A nanobody against a Clostridiales DUF1858 protein

The starting design is a nanobody (VHH) that sits with all three CDR loops against a largely helical face of its target, a DUF1858 domain-containing protein from a Clostridiales bacterium. Every structure and outcome here is an in silico prediction, based on how a model judges the interface, and none is measured.

Target sequence: MAYKINRDTLISEILEKAPETAPLFREIGMHCLGCAMAKGETVAMACRAHSVDVNSFVEKANAAIEEFAS

Starting nanobody: EVQLAESGGGLVEPGGSLRLSCAASGRIILVLRMGWGRQAPGKQRELVATINIRGRINYVDSVKGRFTISRDNAKNTVYLQMNSLKPEDTAVYYCNARAITPDEVTADSWGQGTQVTVSS

Modelled complex:
């Protein structure tokens, strides 16, 4: 069963289980991924901080995860 | 949108080799998969080789051991080294890619194709 994320998933969990998503976080403007992990940020918090639509981001992240697992 | 630029096709004798290249361009955040399909006259297009974001490679049986797919992630470029070419490899070869852009997760994109002809 493939790993999937949602708006409430912790960034630390995503980067541990699905490091292939890192370019997506950087593209929205997250310059320090380790900082976001240490703060316990969720996807929703990061998207809000960077004025990004959370549903669009989740779709992109899950597409990368799915392709990586295939 | 994602644009695919193929090169390397041509006419070659049986037993010869060709190397195809395809560069993906556009506003690309992440390339999910690249590969090659081919379409011989009167036949359906078939995928012959793919390489995904993890680097997992798949080939159809008819080309295993003769074709090698590789990529350069820094250039968003995929290559197909075709060795021991046979007349039945004659086809239009199409580059294939799936990517994430700022606007969307793209469907499979296909290039315009490059002709490979293997003939005596």

Numbering runs sequentially along each chain and follows no antibody scheme. In CDR1, Ile29 rests on the target's Leu24 and Glu27, Leu30 on Pro23, and Leu32 on Ala64 and Glu67. CDR2 covers the target's C-terminal end, with Ile53 and Arg54 against Phe68 and Arg56 against Ser70. In CDR3, Ile100, Pro102 and Val105 gather around the target's Lys60. The polar focus is the target's Glu67, which forms salt bridges with Arg33 and Arg98 and a hydrogen bond from its backbone to Asn52. Each mutant is made from the running best and compared with it, and all mutations are in the nanobody.

1. L32P with R54N is predicted to destabilize the complex severely. Leu32 lies against the target's Ala64 and Glu67 and Arg54 against Phe68, but the mutant cannot be placed reliably, so its contacts are unknown. Proline constrains the backbone and asparagine lacks arginine's reach and charge; either could be responsible.

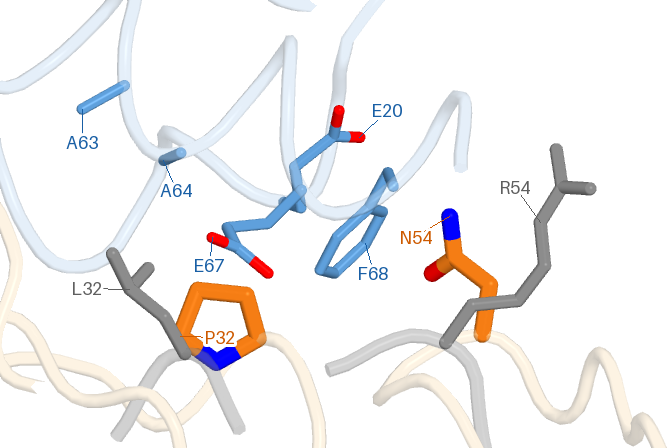
L32P and R54N near the target's Glu20, Ala64, Glu67 and Phe68, with old side chains gray, new ones orange and target residues blue. In every panel, a dashed line is a polar contact in that particular model; a bond that most other predictions lack is treated as absent in the text.

2. The I100T and T101S mutant is less likely to bind, by the model. Ile100 spans the target's Leu24 and Lys60, whereas threonine keeps only Lys60. Ser101 gains a hydrogen bond from its backbone to Lys60, and the nanobody's Leu30 picks up Leu24. These gains apparently do not repay the lost hydrophobic bridge, although the two mutations are not separated.

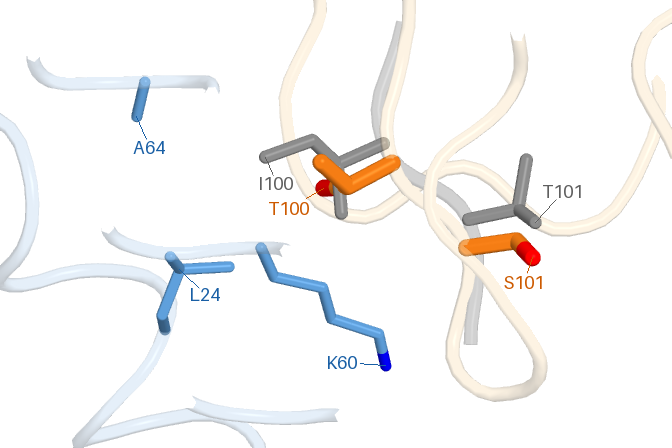
I100T and T101S beside the target's Leu24, Lys60 and Ala64.

3. L32Y makes binding far less likely, by the model. Where leucine fits against the target's Ala64 and Glu67, tyrosine leaves no dependable binding mode. This single change suggests that there is too little room against the helix for an aromatic ring.

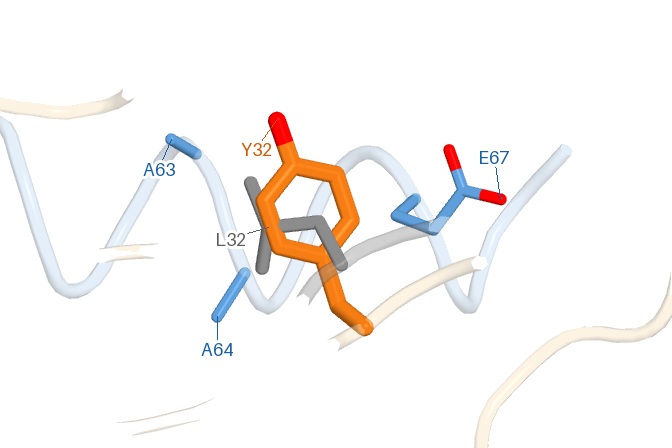
L32Y beside the target's Ala63, Ala64 and Glu67.

4. Together, L30V and P102L are predicted to destabilize the complex greatly. Leu30 touches the target's Pro23, and the backbone of Pro102 hydrogen-bonds to Lys60. The model finds no convincing arrangement for the mutant. Valine shortens a hydrophobic contact, and replacing proline may loosen CDR3, but their shares of the loss are unknown.

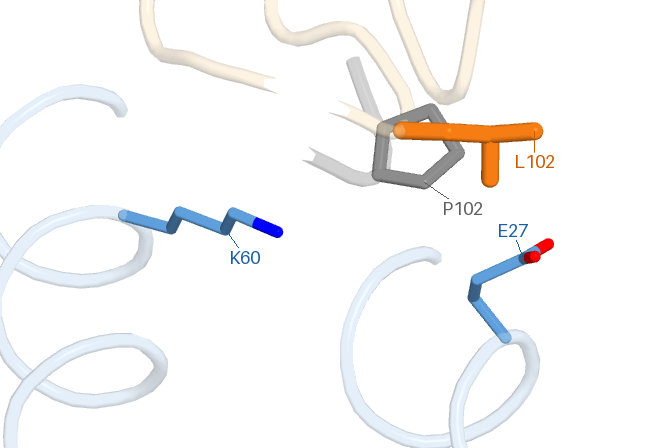
P102L near the target's Glu27 and Lys60.

5. R54K with I100L is less likely to bind, by the model. Lys54 still lies on the target's Phe68, Leu100 still reaches Leu24 and Lys60, and the nanobody's Ile29 even adds Pro23. The contacts do not explain the decline. Finer features may matter, such as arginine's flat guanidinium group or isoleucine's branching.

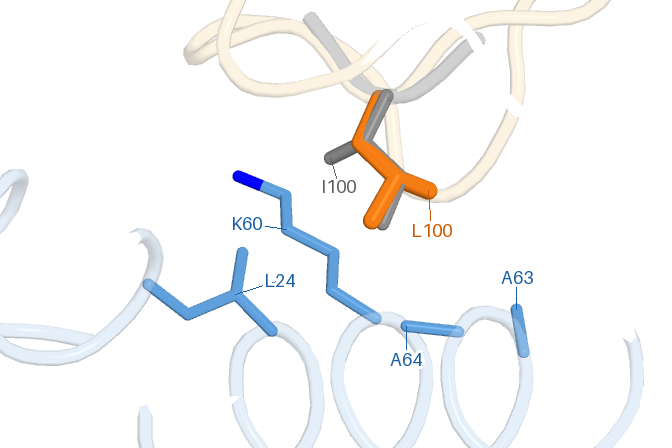
I100L among the target's Leu24, Lys60, Ala63 and Ala64.

6. For L30V with R56N, the prediction is a strongly destabilized complex. The original residues meet the target's Pro23 and Ser70, and with both shortened the docking becomes uncertain. L30V is shared with mutant 4, which casts suspicion on it, but it is never tested alone.

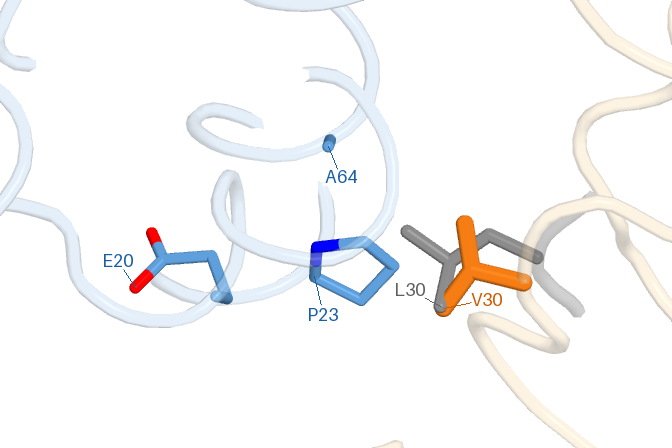
L30V near the target's Glu20, Pro23 and Ala64.

7. V105P leaves the nanobody much less likely to bind, by the model. Val105 nestles against the target's Glu59, Lys60 and Ala63, and the proline version has no trustworthy placement. Since the two residues are similar in size, the likelier cause is proline's restricted backbone and missing amide hydrogen, which could reshape CDR3.

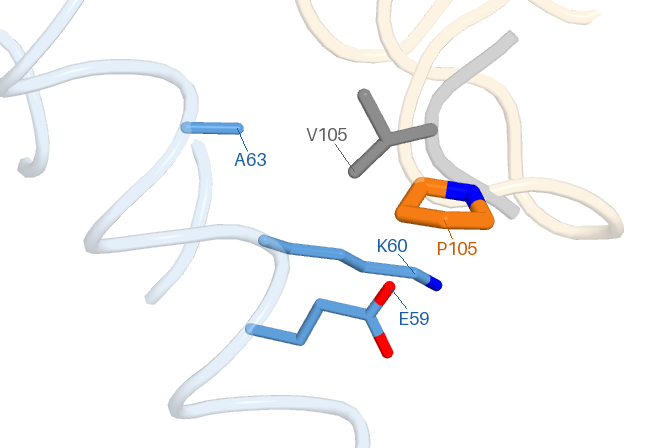
V105P beside the target's Glu59, Lys60 and Ala63.

8. R33Y is predicted to destabilize the complex. Arg33 forms a salt bridge with the target's Glu67, which the neutral tyrosine only grazes. The nanobody's Arg98 loses its own bridge to Glu67 too, so one mutation removes both charge pairs, and that probably accounts for the decline.

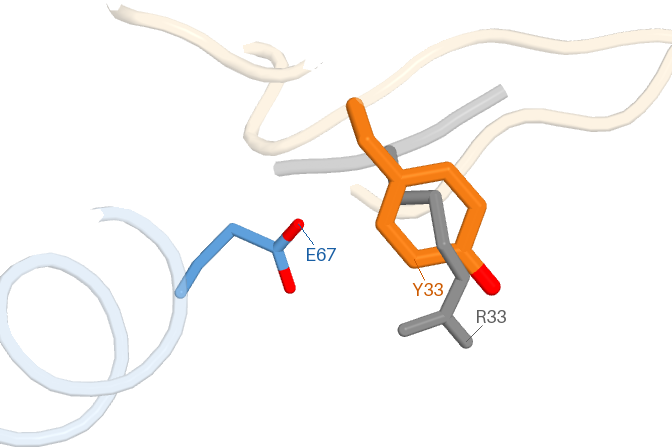
R33Y and the target's Glu67.

9. With R54D, binding is far less likely, by the model. Arginine lays a long, cationic side chain against the target's Phe68, while the aspartate mutant settles into no clear orientation. A short carboxylate is a poor partner for an aromatic face, and it may also be repelled by this glutamate-rich surface.

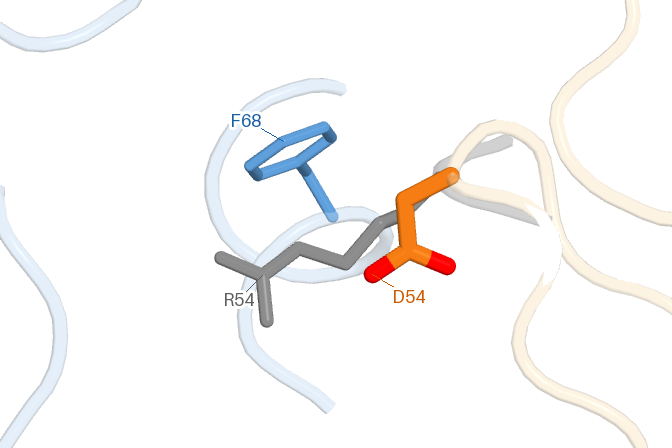
R54D and the target's Phe68.

10. L32S and I53S together bring a large predicted destabilization. Leu32 and Ile53 between them cover the target's Ala64, Glu67 and Phe68, and the model cannot dock the double serine with any certainty. Stripping so much nonpolar surface from the middle of the interface is a plausible cause.

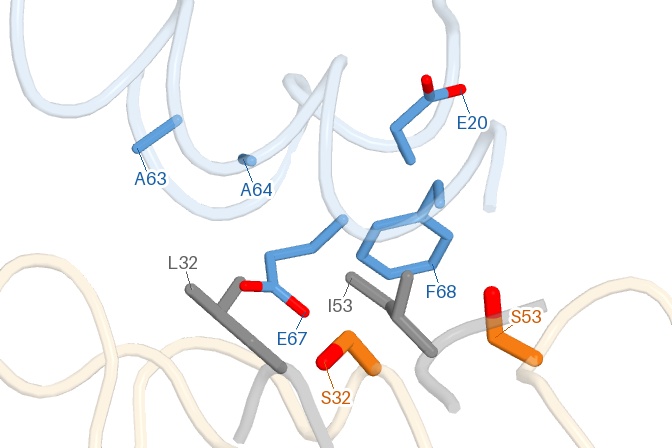
L32S and I53S near the target's Glu20, Ala64, Glu67 and Phe68.

11. The T101L and E104S mutant is more likely to bind, by the model, and becomes the running best. Both CDR3 positions only brush the target's Lys60, before and after, and the one new contact is between the nanobody's Ile29 and the target's Pro23. That contact also appears in mutant 5, so it explains little. Removing a negative charge near an acidic surface could help, as could a better-shaped loop, but neither mutation can take the credit alone. Both are carried forward.

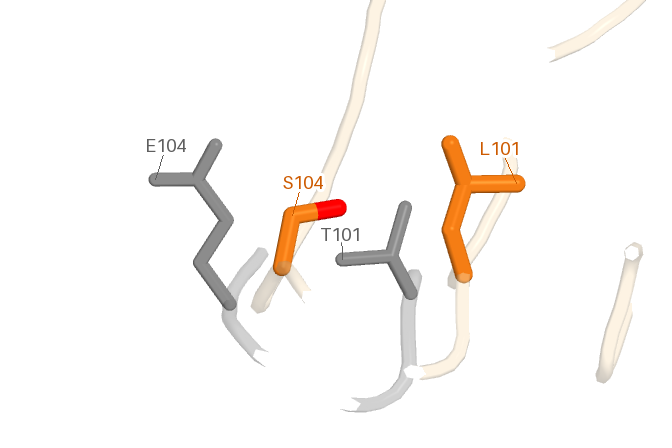
T101L and E104S, with no target residue close enough to be drawn.

12. I100M with P102G is predicted to destabilize the complex sharply. In the running best, Ile100 contacts the target's Leu24, Lys60 and Ala64, and the Pro102 backbone bonds to Lys60. The mutant's position on the target is unresolved. Both replacements are more flexible than the originals, so CDR3 may no longer hold its binding shape.

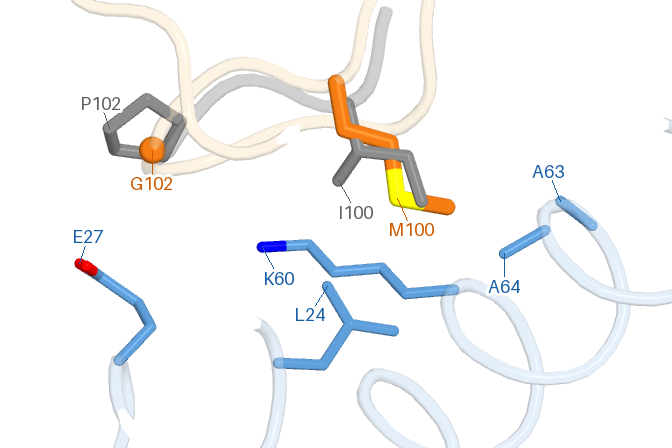
I100M and P102G near the target's Leu24, Glu27, Lys60 and Ala64.

13. By the model, R56K with L101G is much less likely to bind. Arg56 now hydrogen-bonds to the backbone of the target's Ala69 and Ser70, whereas lysine keeps only its interactions with Ser70. Position 101 stays marginal to Lys60. One lost hydrogen bond seems little for so large a drop, and glycine may also be loosening CDR3.

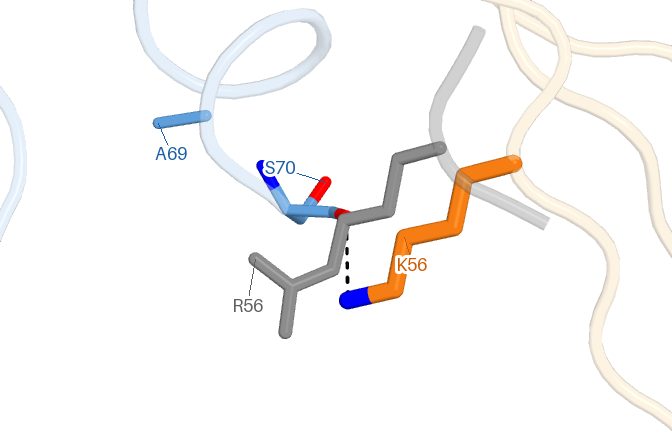
R56K beside the target's Ala69 and Ser70.

14. A107V leaves the predicted stability of the complex about the same. Neither alanine nor valine at this CDR3 position makes lasting contact with the target, which fits the neutral result. The nanobody's Arg56 gains some contact with the target's Ala69, to no evident benefit, and the mutation is not kept.

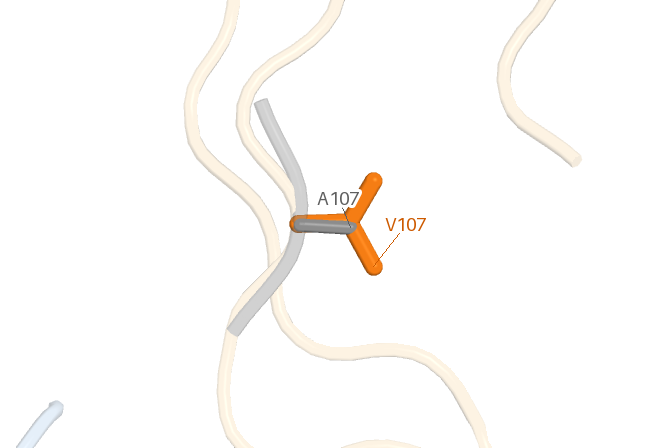
A107V, with no target residue close enough to be drawn.

15. L32V is predicted to stabilize the complex, and it joins T101L and E104S in the running best. Valine keeps leucine's contacts with the target's Ala64 and Glu67, while the nanobody's Arg56 loses its hydrogen bond to the Ser70 backbone, so the contacts alone do not explain the gain. Set beside the tyrosine, proline and serine mutants, it suggests a tight site that suits a compact, branched hydrophobic residue, though proline and serine each came with a second mutation.

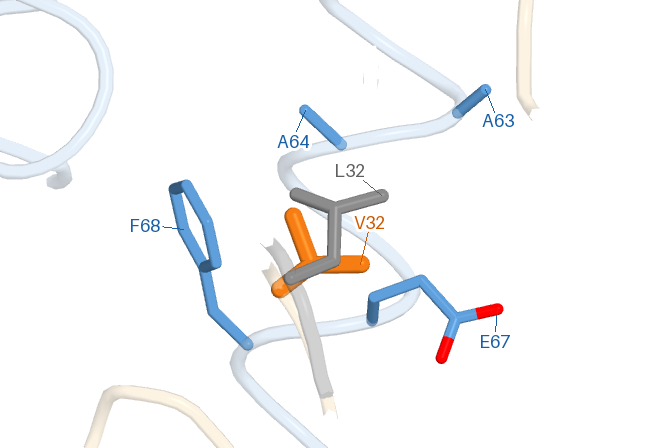
L32V beside the target's Ala63, Ala64, Glu67 and Phe68.

16. The N58Q and S104T mutant is about as likely to bind as the running best, by the model. Position 58 in CDR2 just skims the target's Ser70, and position 104 skims Lys60, with either residue. These conservative changes at the rim appear to be tolerated, and neither is carried forward.

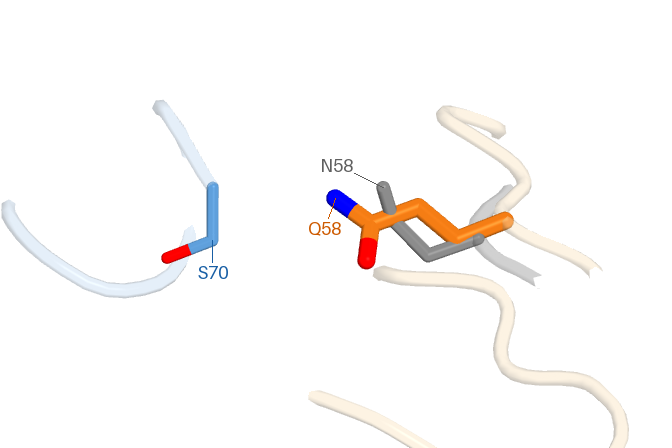
N58Q near the target's Ser70.

17. L101I with P102Y is predicted to destabilize the complex substantially. Tyr102 keeps the backbone hydrogen bond to the target's Lys60 and adds contact with Glu27, but Ile101 loses the backbone bond to Lys60 that Leu101 makes in the running best. Farther off, the nanobody's Val32 trades the target's Ala64 for Phe68, Asn52 loses its bond to the Glu67 backbone, and Arg56 comes off Ser70. A change in CDR3 seems to have shifted the whole nanobody.

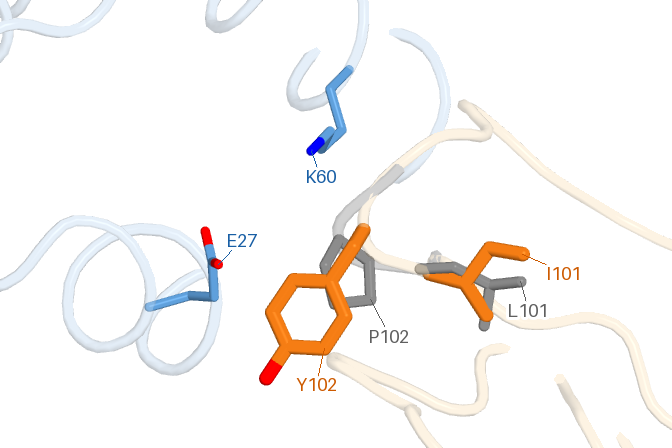
P102Y and L101I near the target's Glu27 and Lys60.

The overall best is mutant 15, which carries L32V, T101L and E104S and is far more likely to bind than the starting design, by the model.

Final nanobody: EVQLAESGGGLVEPGGSLRLSCAASGRIILVVRMGWGRQAPGKQRELVATINIRGRINYVDSVKGRFTISRDNAKNTVYLQMNSLKPEDTAVYYCNARAILPDSVTADSWGQGTQVTVSS

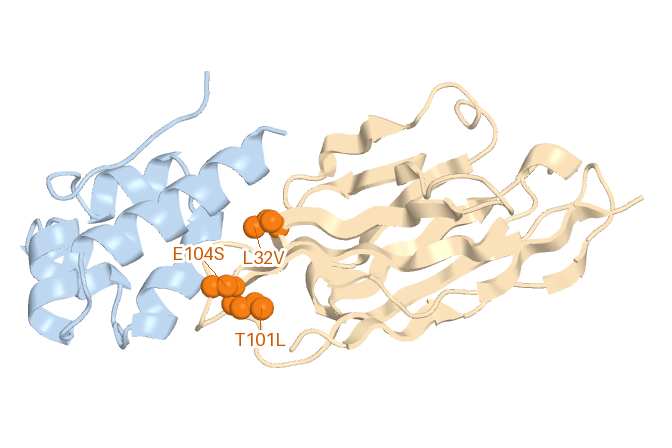
The whole final complex, with the target pale blue, the nanobody pale orange and the side chains that differ from the start as orange spheres.

The final interface is confidently predicted. The target's Phe68 is surrounded by the nanobody's Leu30, Ile53 and Arg54, and Arg54 also forms a salt bridge with Glu20 and a hydrogen bond to the Lys17 backbone. The target's Glu67 pairs with Arg98, although the starting bridge from Arg33 is no longer seen. The backbones of Leu101 and Pro102 both bond to the target's Lys60.

Against this target, the predictions favor aliphatic side chains over the patch formed by Pro23, Leu24, Ala64 and Phe68, with positive charge for the neighboring glutamates. That means a compact valine at nanobody position 32, isoleucines at 29, 53 and 100, and leucine at 30. Arginines at 54 and 98 serve the target's Glu20 and Glu67, Arg56 covers its C terminus, and Arg33 is worth keeping on the evidence of the starting complex. Around the target's Lys60, the favored CDR3 has Leu101, Pro102, a small neutral residue at 104 and Val105. Every mutant that replaces Pro102 fares much worse, though always alongside another change. Positions 58 and 107 tolerate the mild changes tried. The clearest things to avoid, each predicted from a single mutation, are tyrosine at 32 or 33, aspartate at 54 and proline at 105.